The target is the single-stranded DNA-binding protein of Alloscardovia omnicolens.

Target sequence: MFQAQIMGTVGAPAETKTFNNGNMLTRVSVAISQGYYSKDQKKWVDSTPATVWVSVQTYKDRPAYVMSTLNKGDNVLVTGMFEVYDYQDKNGQPRTGYRMTVDNIAIVPKKPKNNQPGTPQFSSGYNNPPQYTPSVPQGAVDDPWSVGDEVTF

Starting minibinder: NEADKQFLLEMEAHLDAELIREQVRQNGGKMSKKKAYALVSDFARSLAAQLDADEDEVLQMLKNILQ

The predicted pose of the binder on its target:
């Protein structure tokens, strides 16, 4: 048994299957971005793979309710049993898949995008301006999950 | 990107195949051809809708995995 905690971004809405015996399985895909900042290159370097997909599932009503409220791009923190499985892709190449059965799932609020300068929420002044105001310019990194469309990880 | 979508689709299809095998096991280890086709088709439709993929492609993928 492998207990784990992951934080990631929802890739597609949750889907629920109902079986003949009345059991219901709810499942959602979660993307985990991997990488690090290289001091030598003074830039972010994606790991290989840059994104890890985890299939997050539950048969329990409470986690399923939370999962059913998720939309693509939502951030989640998930704890539960983690499983690794092998399969072959369509080209016959060995691949590793990841599945998690939920013990707990929580929605993680995203930072506000640049739509409200000076959000008045802080007496403590915990401002975090630098976080690379999403390079509005677009150095045009062509990440299909974020650019131009709303998806942000 | 398209490679990530294909990777996710294949990953999830293998999980669905295991669910289908379990349904057959719970049905006494065998299932009529008509009932099995309906079960696989329902899984393919659901997965294709979830991942915005072509249902016939997903159906064929599941059949290949389960054969």
């Amino acid at each position: 048994m492998f207990q784990a905690q992951i934080m990631g971004t929802v890739g597609a809405p949750a889907e629920t299957k109902t079986f003949n015996n009345g059991n219901m399985l709810t499942r959602v895909s979660v993307a985990i971005s991997q990488g690090y900042y290289s001091k030598d290159q003074k830039k972010w370097v994606d790991s290989t793979p840059a994104t890890v997909w985890v299939s997050v599932q539950t048969y329990k009503d409470r986690p399923a309710y939370v999962m059913s409220t998720l939309n693509k791009g939502d951030n989640v923190l998930v704890t539960g049993m983690f499983e690794v499985y092998d399969y072959q892709d369509k080209n016959g190449q060995p691949r590793t898949g990841y599945r998690m059965t939920v013990d707990n799932i929580a929605i993680v609020p995203k930072k506000p995008k640049n739509n409200q300068p000076g959000t008045p929420q802080f007496s403590s002044g915990y401002n975090n301006p630098p976080q690379y105001t999403p390079s509005v310019p677009q150095g045009a990194v062509d990440d299909p999950w974020s650019v131009g469309d709303e998806v942000t990880f | 990107n398209e490679a990530d979508k294909q990777f996710l689709l294949e990953m999830e299809a293998h999980l669905d195949a295991e669910l289908i095998r379990e349904q057959v096991r719970q049905n006494g280890g065998k299932m009529s051809k008509k009932k099995a086709y309906a079960l696989v088709s329902d899984f393919a439709r659901s997965l294709a809708a979830q991942l915005d993929a072509d249902e016939d492609e997903v159906l064929q993928m599941l059949k290949n995995i389960l054969q």

All structures and binding changes described here were predicted by computation, and none was measured.

## Round 1: Leu8His and Leu15Asn

On the binder's first helix, Leu8 lay against the target's Ser29 and Trp53, and Leu15 against its Tyr85 and Arg99. Mutating them to histidine and asparagine greatly improved predicted binding, and this variant became the parent.

His8 kept the Trp53 contact and hydrogen-bonded to Ser29, while Asn15 hydrogen-bonded to the target's Ser55, Gln57 and Arg99. Polar groups probably suit these strand residues better than leucine, which cannot pair with them, although neither mutation was tested alone.

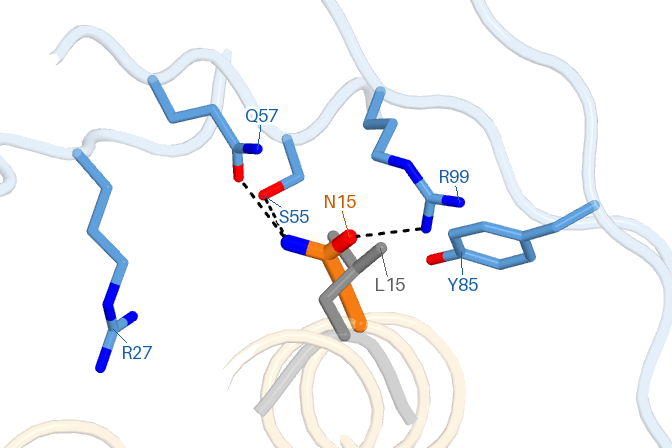
Leu15Asn near the target's Ser55, Gln57 and Arg99, with the old side chain gray, the new one orange and target residues blue. The close-ups each come from a single predicted structure, whose polar contacts are dashed; the text goes by what most predictions agree on, which may be fewer bonds.

## Round 2: Met11Gln and Phe43Tyr

The binder's Met11 nestled among the target's Trp53, Val54, Tyr87 and Gly97. Phe43, on the second helix, rested on the target's Lys17 and Phe19. The two mutations seemed to diminish modelled affinity sharply, so the parent stayed.

Gln11 gained a hydrogen bond to the Trp53 backbone but lost Val54, and Tyr43 lost Phe19. Both added polarity where nonpolar packing may matter more.

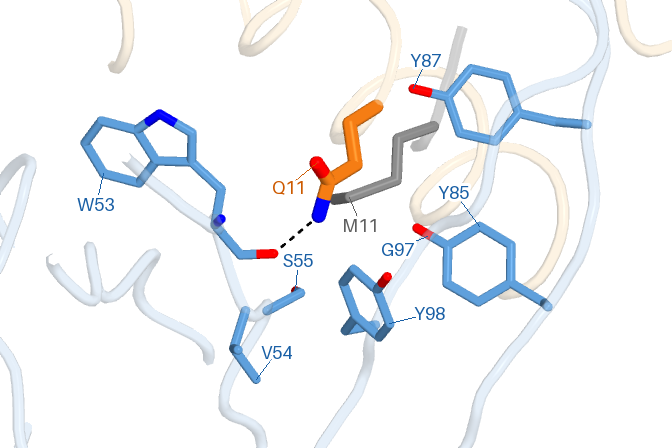
Met11Gln among the target's Trp53, Val54, Tyr87 and Gly97.

## Round 3: Gln6His, Glu12Tyr and Asp42Glu

In the parent, Gln6 grazed the target's Lys90, Glu12 hydrogen-bonded to its Ser29 and Ser55, and Asp42 made a backbone hydrogen bond with its Lys17. The computed verdict on these three mutations was strongly unfavorable, and they were dropped.

The variant could not be placed reliably on the target. A bulky tyrosine may have crowded the two serines, but the other mutations could also have contributed.

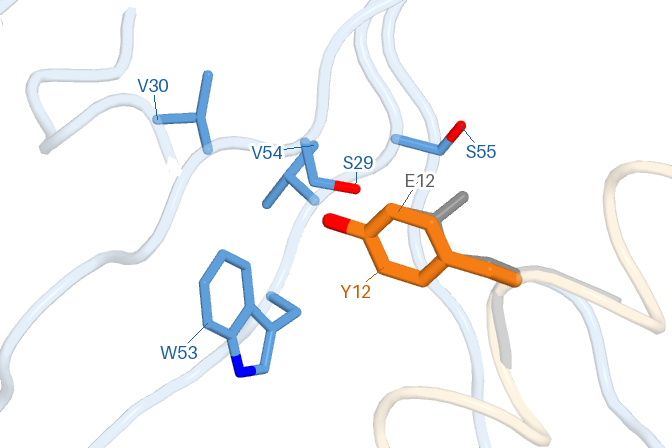
Glu12Tyr laid onto the parent's pose, beside the target's Ser29, Trp53 and Ser55.

## Round 4: Asp16Asn and Phe43Met

The binder's Asp16 formed a salt bridge with the target's Arg27, while Phe43 leaned on the target's Lys17 and Phe19. The double mutant was classed as strongly affinity-reducing in the prediction and was set aside.

No trustworthy binding arrangement emerged. Asparagine removed the charge that paired with arginine, and methionine replaced a flat ring with a flexible chain, so either loss could have been responsible.

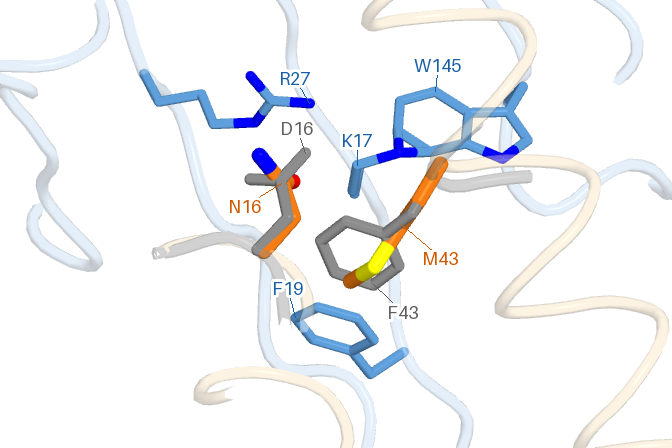
Asp16Asn and Phe43Met laid onto the parent's pose, with the target's Lys17, Phe19 and Arg27.

## Round 5: Glu12Lys, Asp16Trp and Phe43Glu

These mutations replaced the binder residues that met the target's Ser29 and Ser55 (Glu12), Arg27 (Asp16), and Lys17 and Phe19 (Phe43). Introducing them greatly decreased predicted affinity, and the parent was retained.

The complex was too uncertain to show contacts. Losing the salt bridge and aromatic packing together, while adding a positive charge near the target's Arg27, plausibly removed too much support.

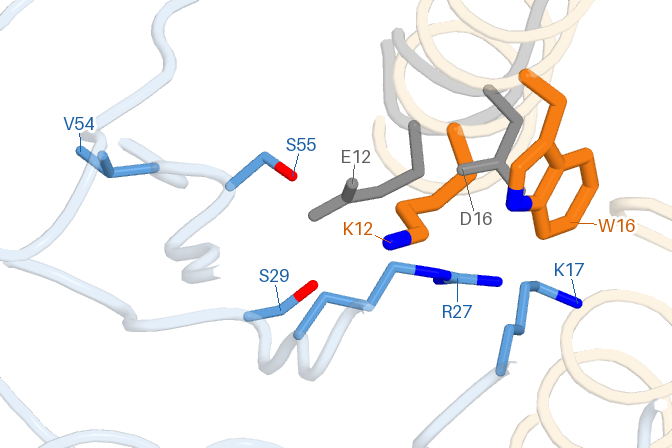
Glu12Lys and Asp16Trp laid onto the parent's pose, near the target's Arg27, Ser29 and Ser55.

## Round 6: Phe7Glu and Gln23Ala

Toward opposite ends of the binder's first helix, Phe7 touched the target's Arg95 and Gln23 touched its Phe19. With glutamate and alanine in place, predicted binding rose, giving a new parent.

Glu7 only brushed the target's Tyr87 and Arg95, whereas Ala23 still reached Phe19. The binder's Gln26 also gained a hydrogen bond to the target's Asn23. A small nonpolar side chain may let the helix settle against the ring, though the credit belongs to the pair.

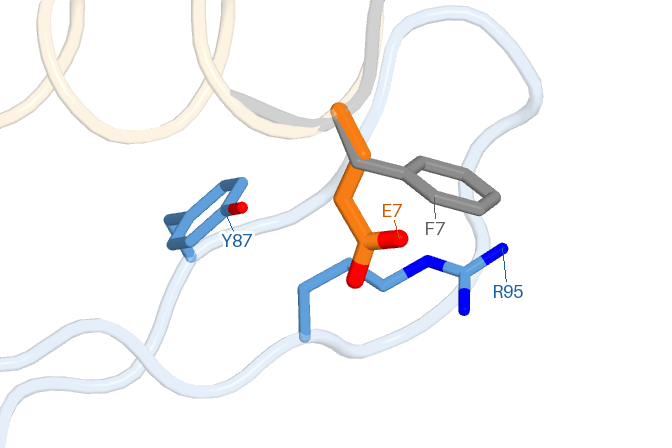
Phe7Glu beside the target's Tyr87 and Arg95.

## Round 7: Asn15Asp and Ala23Glu

The binder's Asn15 hydrogen-bonded to the target's Ser55, Gln57 and Arg99, and Ala23 sat against the target's Phe19. Making both acidic was predicted to impair binding severely, so neither mutation was kept.

No dependable pose was found. Aspartate has asparagine's shape but lacks its hydrogen-bond donor, which may outweigh any attraction to Arg99. Glutamate also put a charge at a nonpolar contact.

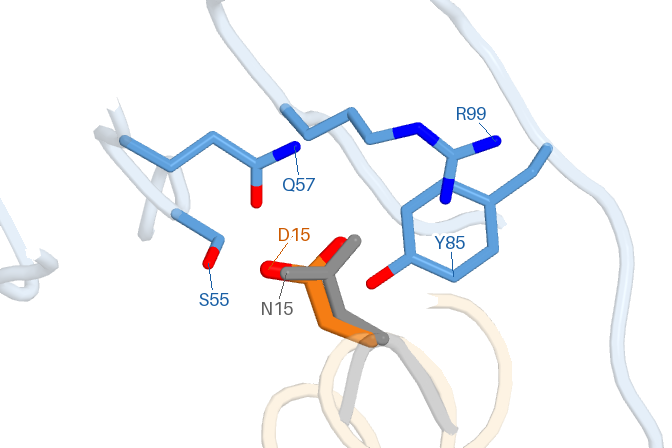
Asn15Asp laid onto the parent's pose, among the target's Ser55, Gln57 and Arg99.

## Round 8: Asp4Glu, Glu12Ala and Lys35Ala

The binder's Asp4 had no consistent partner, Glu12 hydrogen-bonded to the target's Ser29 and Ser55, and Lys35 skimmed the target's Asn20. The three mutations appeared to enhance computed affinity and were carried forward as the new parent.

Glu4 and Ala35 made no lasting contacts, and Ala12 scarcely reached Ser55, to which the binder's Asn15 also lost its hydrogen bond. However, the binder's Asp16, Ser46 and Gln50 all gained contacts with the target's Arg27. Shrinking position 12 may have allowed a closer fit, consistent with the earlier tyrosine and lysine variants, but it was never changed alone.

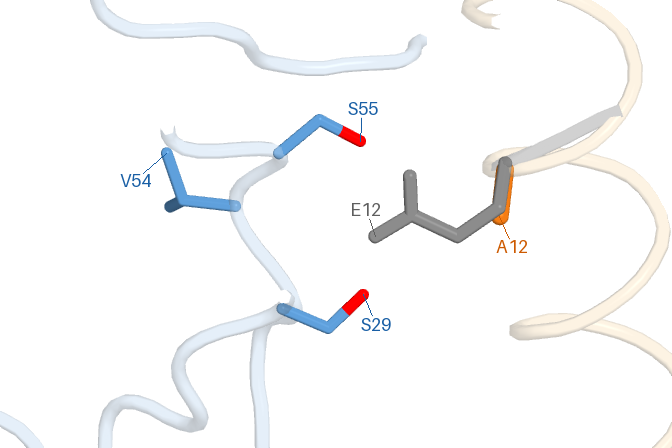
Glu12Ala beside the target's Ser29, Val54 and Ser55.

## Round 9: Glu7Arg and Leu19Asp

The binder's Glu7 lay at the edge of the target's Tyr87, and Leu19 packed against the target's Leu25. When these mutations were evaluated, the prediction was very unfavorable, and the parent stood.

The model found no convincing placement. Aspartate probably spoiled a hydrophobic contact, and arginine may have been repelled by the target's nearby Arg95.

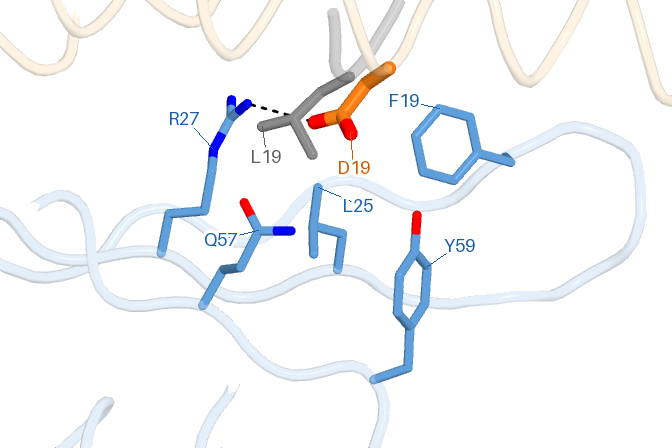
Leu19Asp near the target's Phe19, Leu25 and Tyr59.

## Round 10: Ala49Glu and Gln60Glu

Ala49, on the binder's second helix, just reached the target's Glu15, while Gln60, on the third, had no regular contact. The prediction classed this mutant as roughly affinity-neutral, and it was not adopted.

Glu49 brought a like charge close to the target's Glu15, and Glu60 stayed out of contact. Any repulsion seemed tolerable, perhaps because a side chain at the rim can turn toward water.

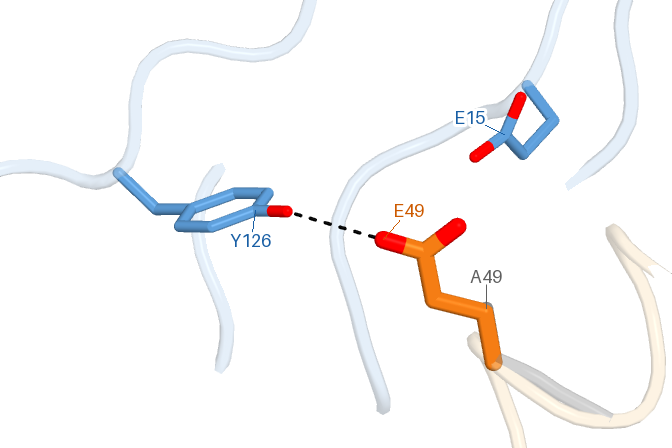
Ala49Glu near the target's Glu15, with the parent laid onto the new pose.

## Round 11: Glu18Val and Ala49Glu

Ala49Glu, bordering the target's Glu15, was next paired with Glu18Val, at a binder position that lightly touched the target's Arg99. Introducing the pair decreased modelled affinity, leaving the parent in place.

Val18 still grazed Arg99, and Glu49 again approached a like charge. Losing a weak attraction while adding a repulsion might account for the decline, but the contacts offered little explanation.

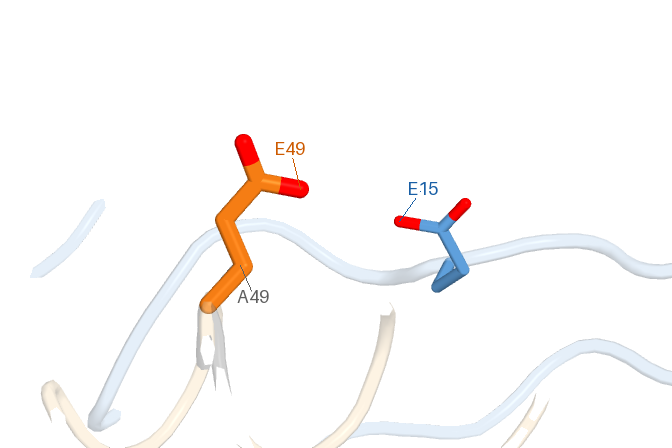
Ala49Glu beside the target's Glu15, with the parent laid onto the new pose.

## Round 12: Asn15His and Ser46Asp

The binder's Asn15 hydrogen-bonded to the target's Gln57 and Arg99, while Ser46 touched the target's Glu15 and hydrogen-bonded to its Arg27. With both mutations present, predicted binding fell steeply, and they were discarded.

The resulting pose was unreliable. A histidine ring may not fit where asparagine did, and aspartate would have put a negative charge against the target's Glu15.

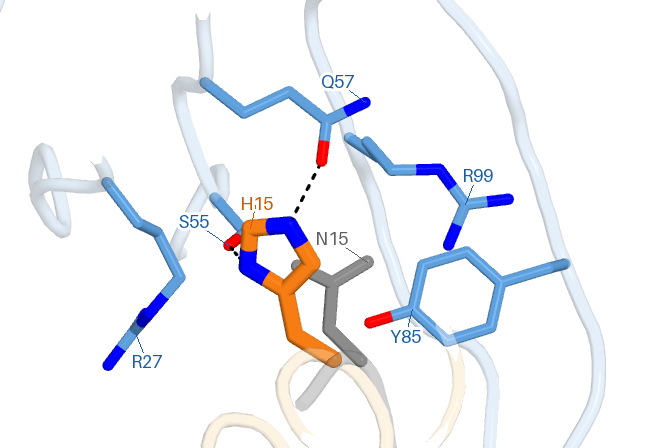
Asn15His among the target's Ser55, Gln57 and Arg99.

## Round 13: Leu19Val and Gln50Asn

The binder's Leu19 rested on the target's Leu25. Gln50 touched the target's Ala12 and Glu15 and hydrogen-bonded to its Pro13 backbone and to both backbone and side chain of Arg27. Shortening both residues was predicted to weaken binding greatly, so the parent remained.

The binder shifted. Val19 touched the target's Phe19 and Leu25, but Asn50 traded its predecessor's hydrogen bonds for one to the target's Glu15. Glutamine's extra carbon probably provided the reach needed for that network.

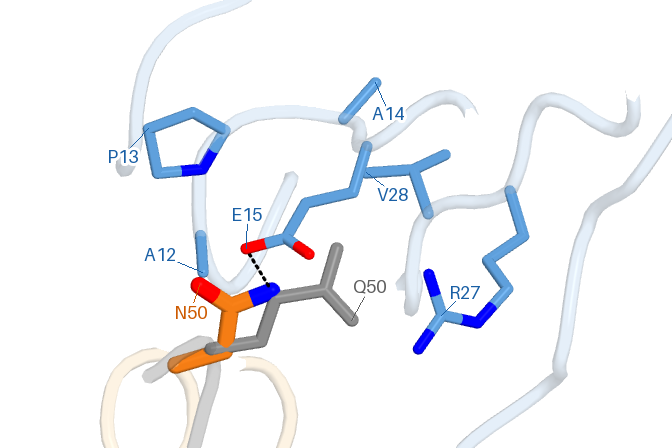
Gln50Asn beside the target's Pro13, Glu15 and Arg27.

## Round 14: Glu18Val and Glu22Asp

These two glutamates on the binder's first helix made only glancing contacts, Glu18 with the target's Arg99 and Glu22 with its Tyr59. Their mutation seemed to leave computed affinity about intact, and the parent was unchanged.

The pose moved, with Val18 still brushing Arg99 and Asp22 lacking a steady partner. Both positions appeared peripheral. Since Glu18Val and Ala49Glu had each now occurred in a neutral variant, neither clearly explained round 11 alone.

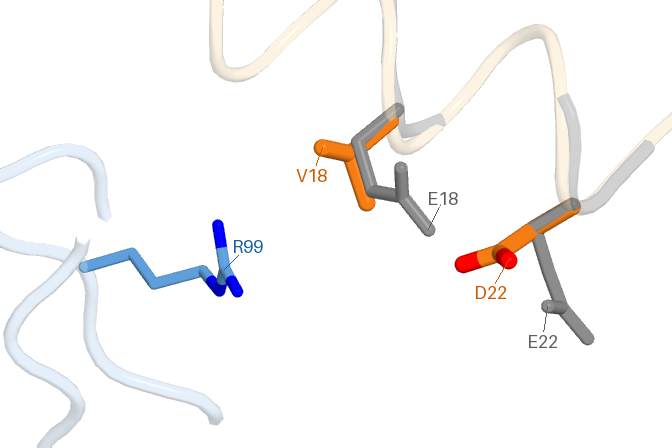
Glu18Val and Glu22Asp with the target's Arg99, the parent laid onto the new pose.

## Round 15: Glu10Gln and Leu19Ala

The binder's Glu10 lay against the target's Lys90 and the like-charged Asp89, and Leu19 against the target's Leu25. The predicted effect of these mutations was markedly unfavorable, and they were not retained.

Gln10 removed the like-charge pairing but lost Lys90, while Ala19 only skimmed the target's Phe19, Leu25 and Tyr59. The binder moved and picked up contacts with the target's C-terminal tail. As with aspartate and valine at position 19, losing leucine's hydrophobic bulk was a plausible cause.

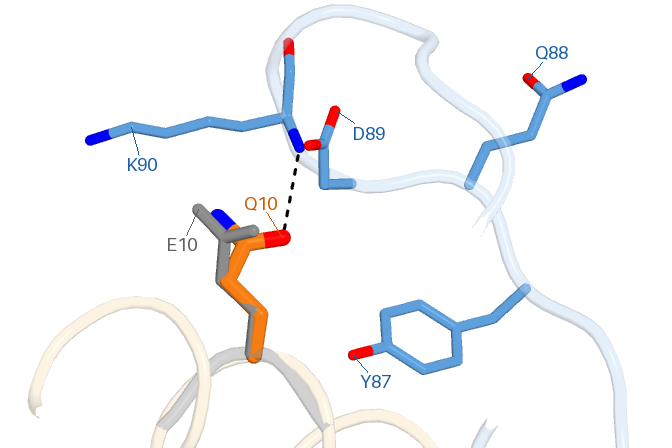
Glu10Gln near the target's Asp89 and Lys90, with the parent laid onto the new pose.

## Round 16: Asn15His and Glu22Gln

The binder's Asn15, hydrogen-bonded to the target's Gln57 and Arg99, was mutated alongside Glu22, which fringed the target's Tyr59. This mutant fell into the strongly affinity-reducing class in the model, and the parent was kept.

Its position on the target was unresolved. Position 22 had tolerated aspartate, and both Asn15His variants fared similarly, making histidine the likelier cause.

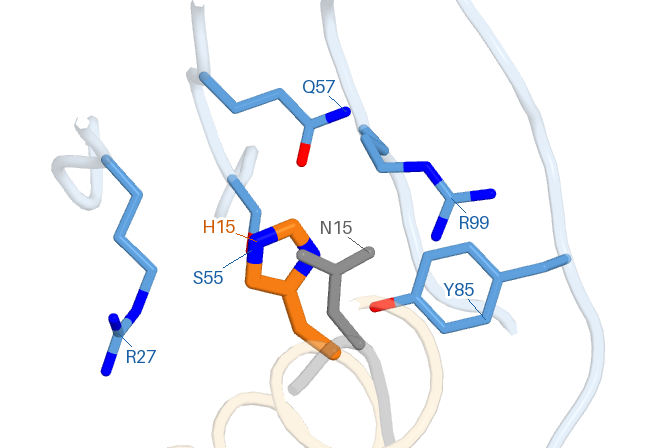
Asn15His with the target's Ser55, Gln57, Tyr85 and Arg99.

## Round 17: Met11Ile and Leu39Glu

The binder's Met11 packed among the target's Trp53, Tyr87 and Gly97, and Leu39, on the second helix, met the target's Phe19. Introducing these mutations greatly lowered predicted affinity, so they were left out.

No credible complex was obtained. Branched isoleucine may not follow methionine's path between the rings, and glutamate put a charge against the target's Phe19.

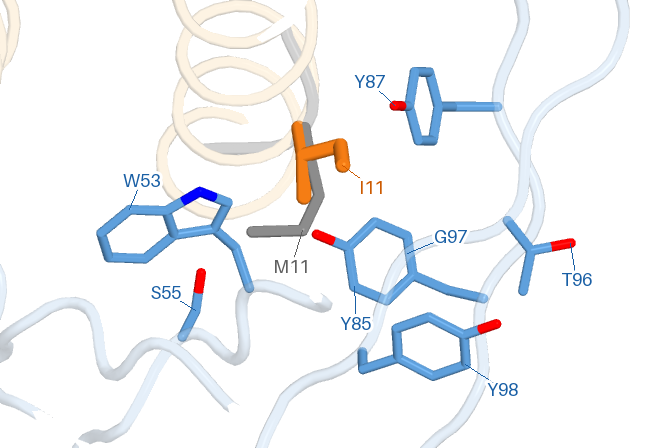
Met11Ile laid onto the parent's pose, among the target's Trp53, Tyr87 and Gly97.

## What the predictions favor

The best design came from round 8 and carried Asp4Glu, Phe7Glu, Leu8His, Glu12Ala, Leu15Asn, Gln23Ala and Lys35Ala. It was predicted to bind far better than the starting design, with a confidently modelled interface.

Final sequence: NEAEKQEHLEMAAHNDAELIREAVRQNGGKMSKKAAYALVSDFARSLAAQLDADEDEVLQMLKNILQ

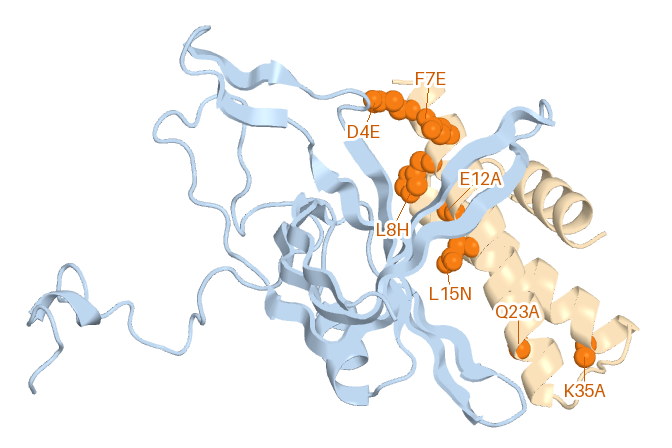
The final complex, with the target pale blue, the binder pale orange and side chains differing from the start as orange spheres.

Because mutations came in groups, individual preferences remain inferences. On the first helix, the predictions favor histidine at 8 for the target's Ser29 and Trp53, flexible, nonpolar methionine at 11 between its Trp53 and Tyr87, and a small residue at 12. Position 15 favors asparagine's compact, neutral amide, paired with the target's Gln57 and Arg99.

The target's Phe19 and Leu25 call for nonpolar partners, supplied by the binder's Leu19, Ala23, Leu39 and Phe43. Its Arg27 is best served by a negative charge at binder position 16 and hydrogen bonds from Ser46 and the long amide of Gln50.

The predictions argue against charges in those nonpolar contacts, bulk at 12, histidine or aspartate at 15, and shorter side chains at 19 or 50. Peripheral binder positions 18, 22, 49 and 60 were more forgiving but offered no predicted gain, and Glu18Val with Ala49Glu is a combination to avoid.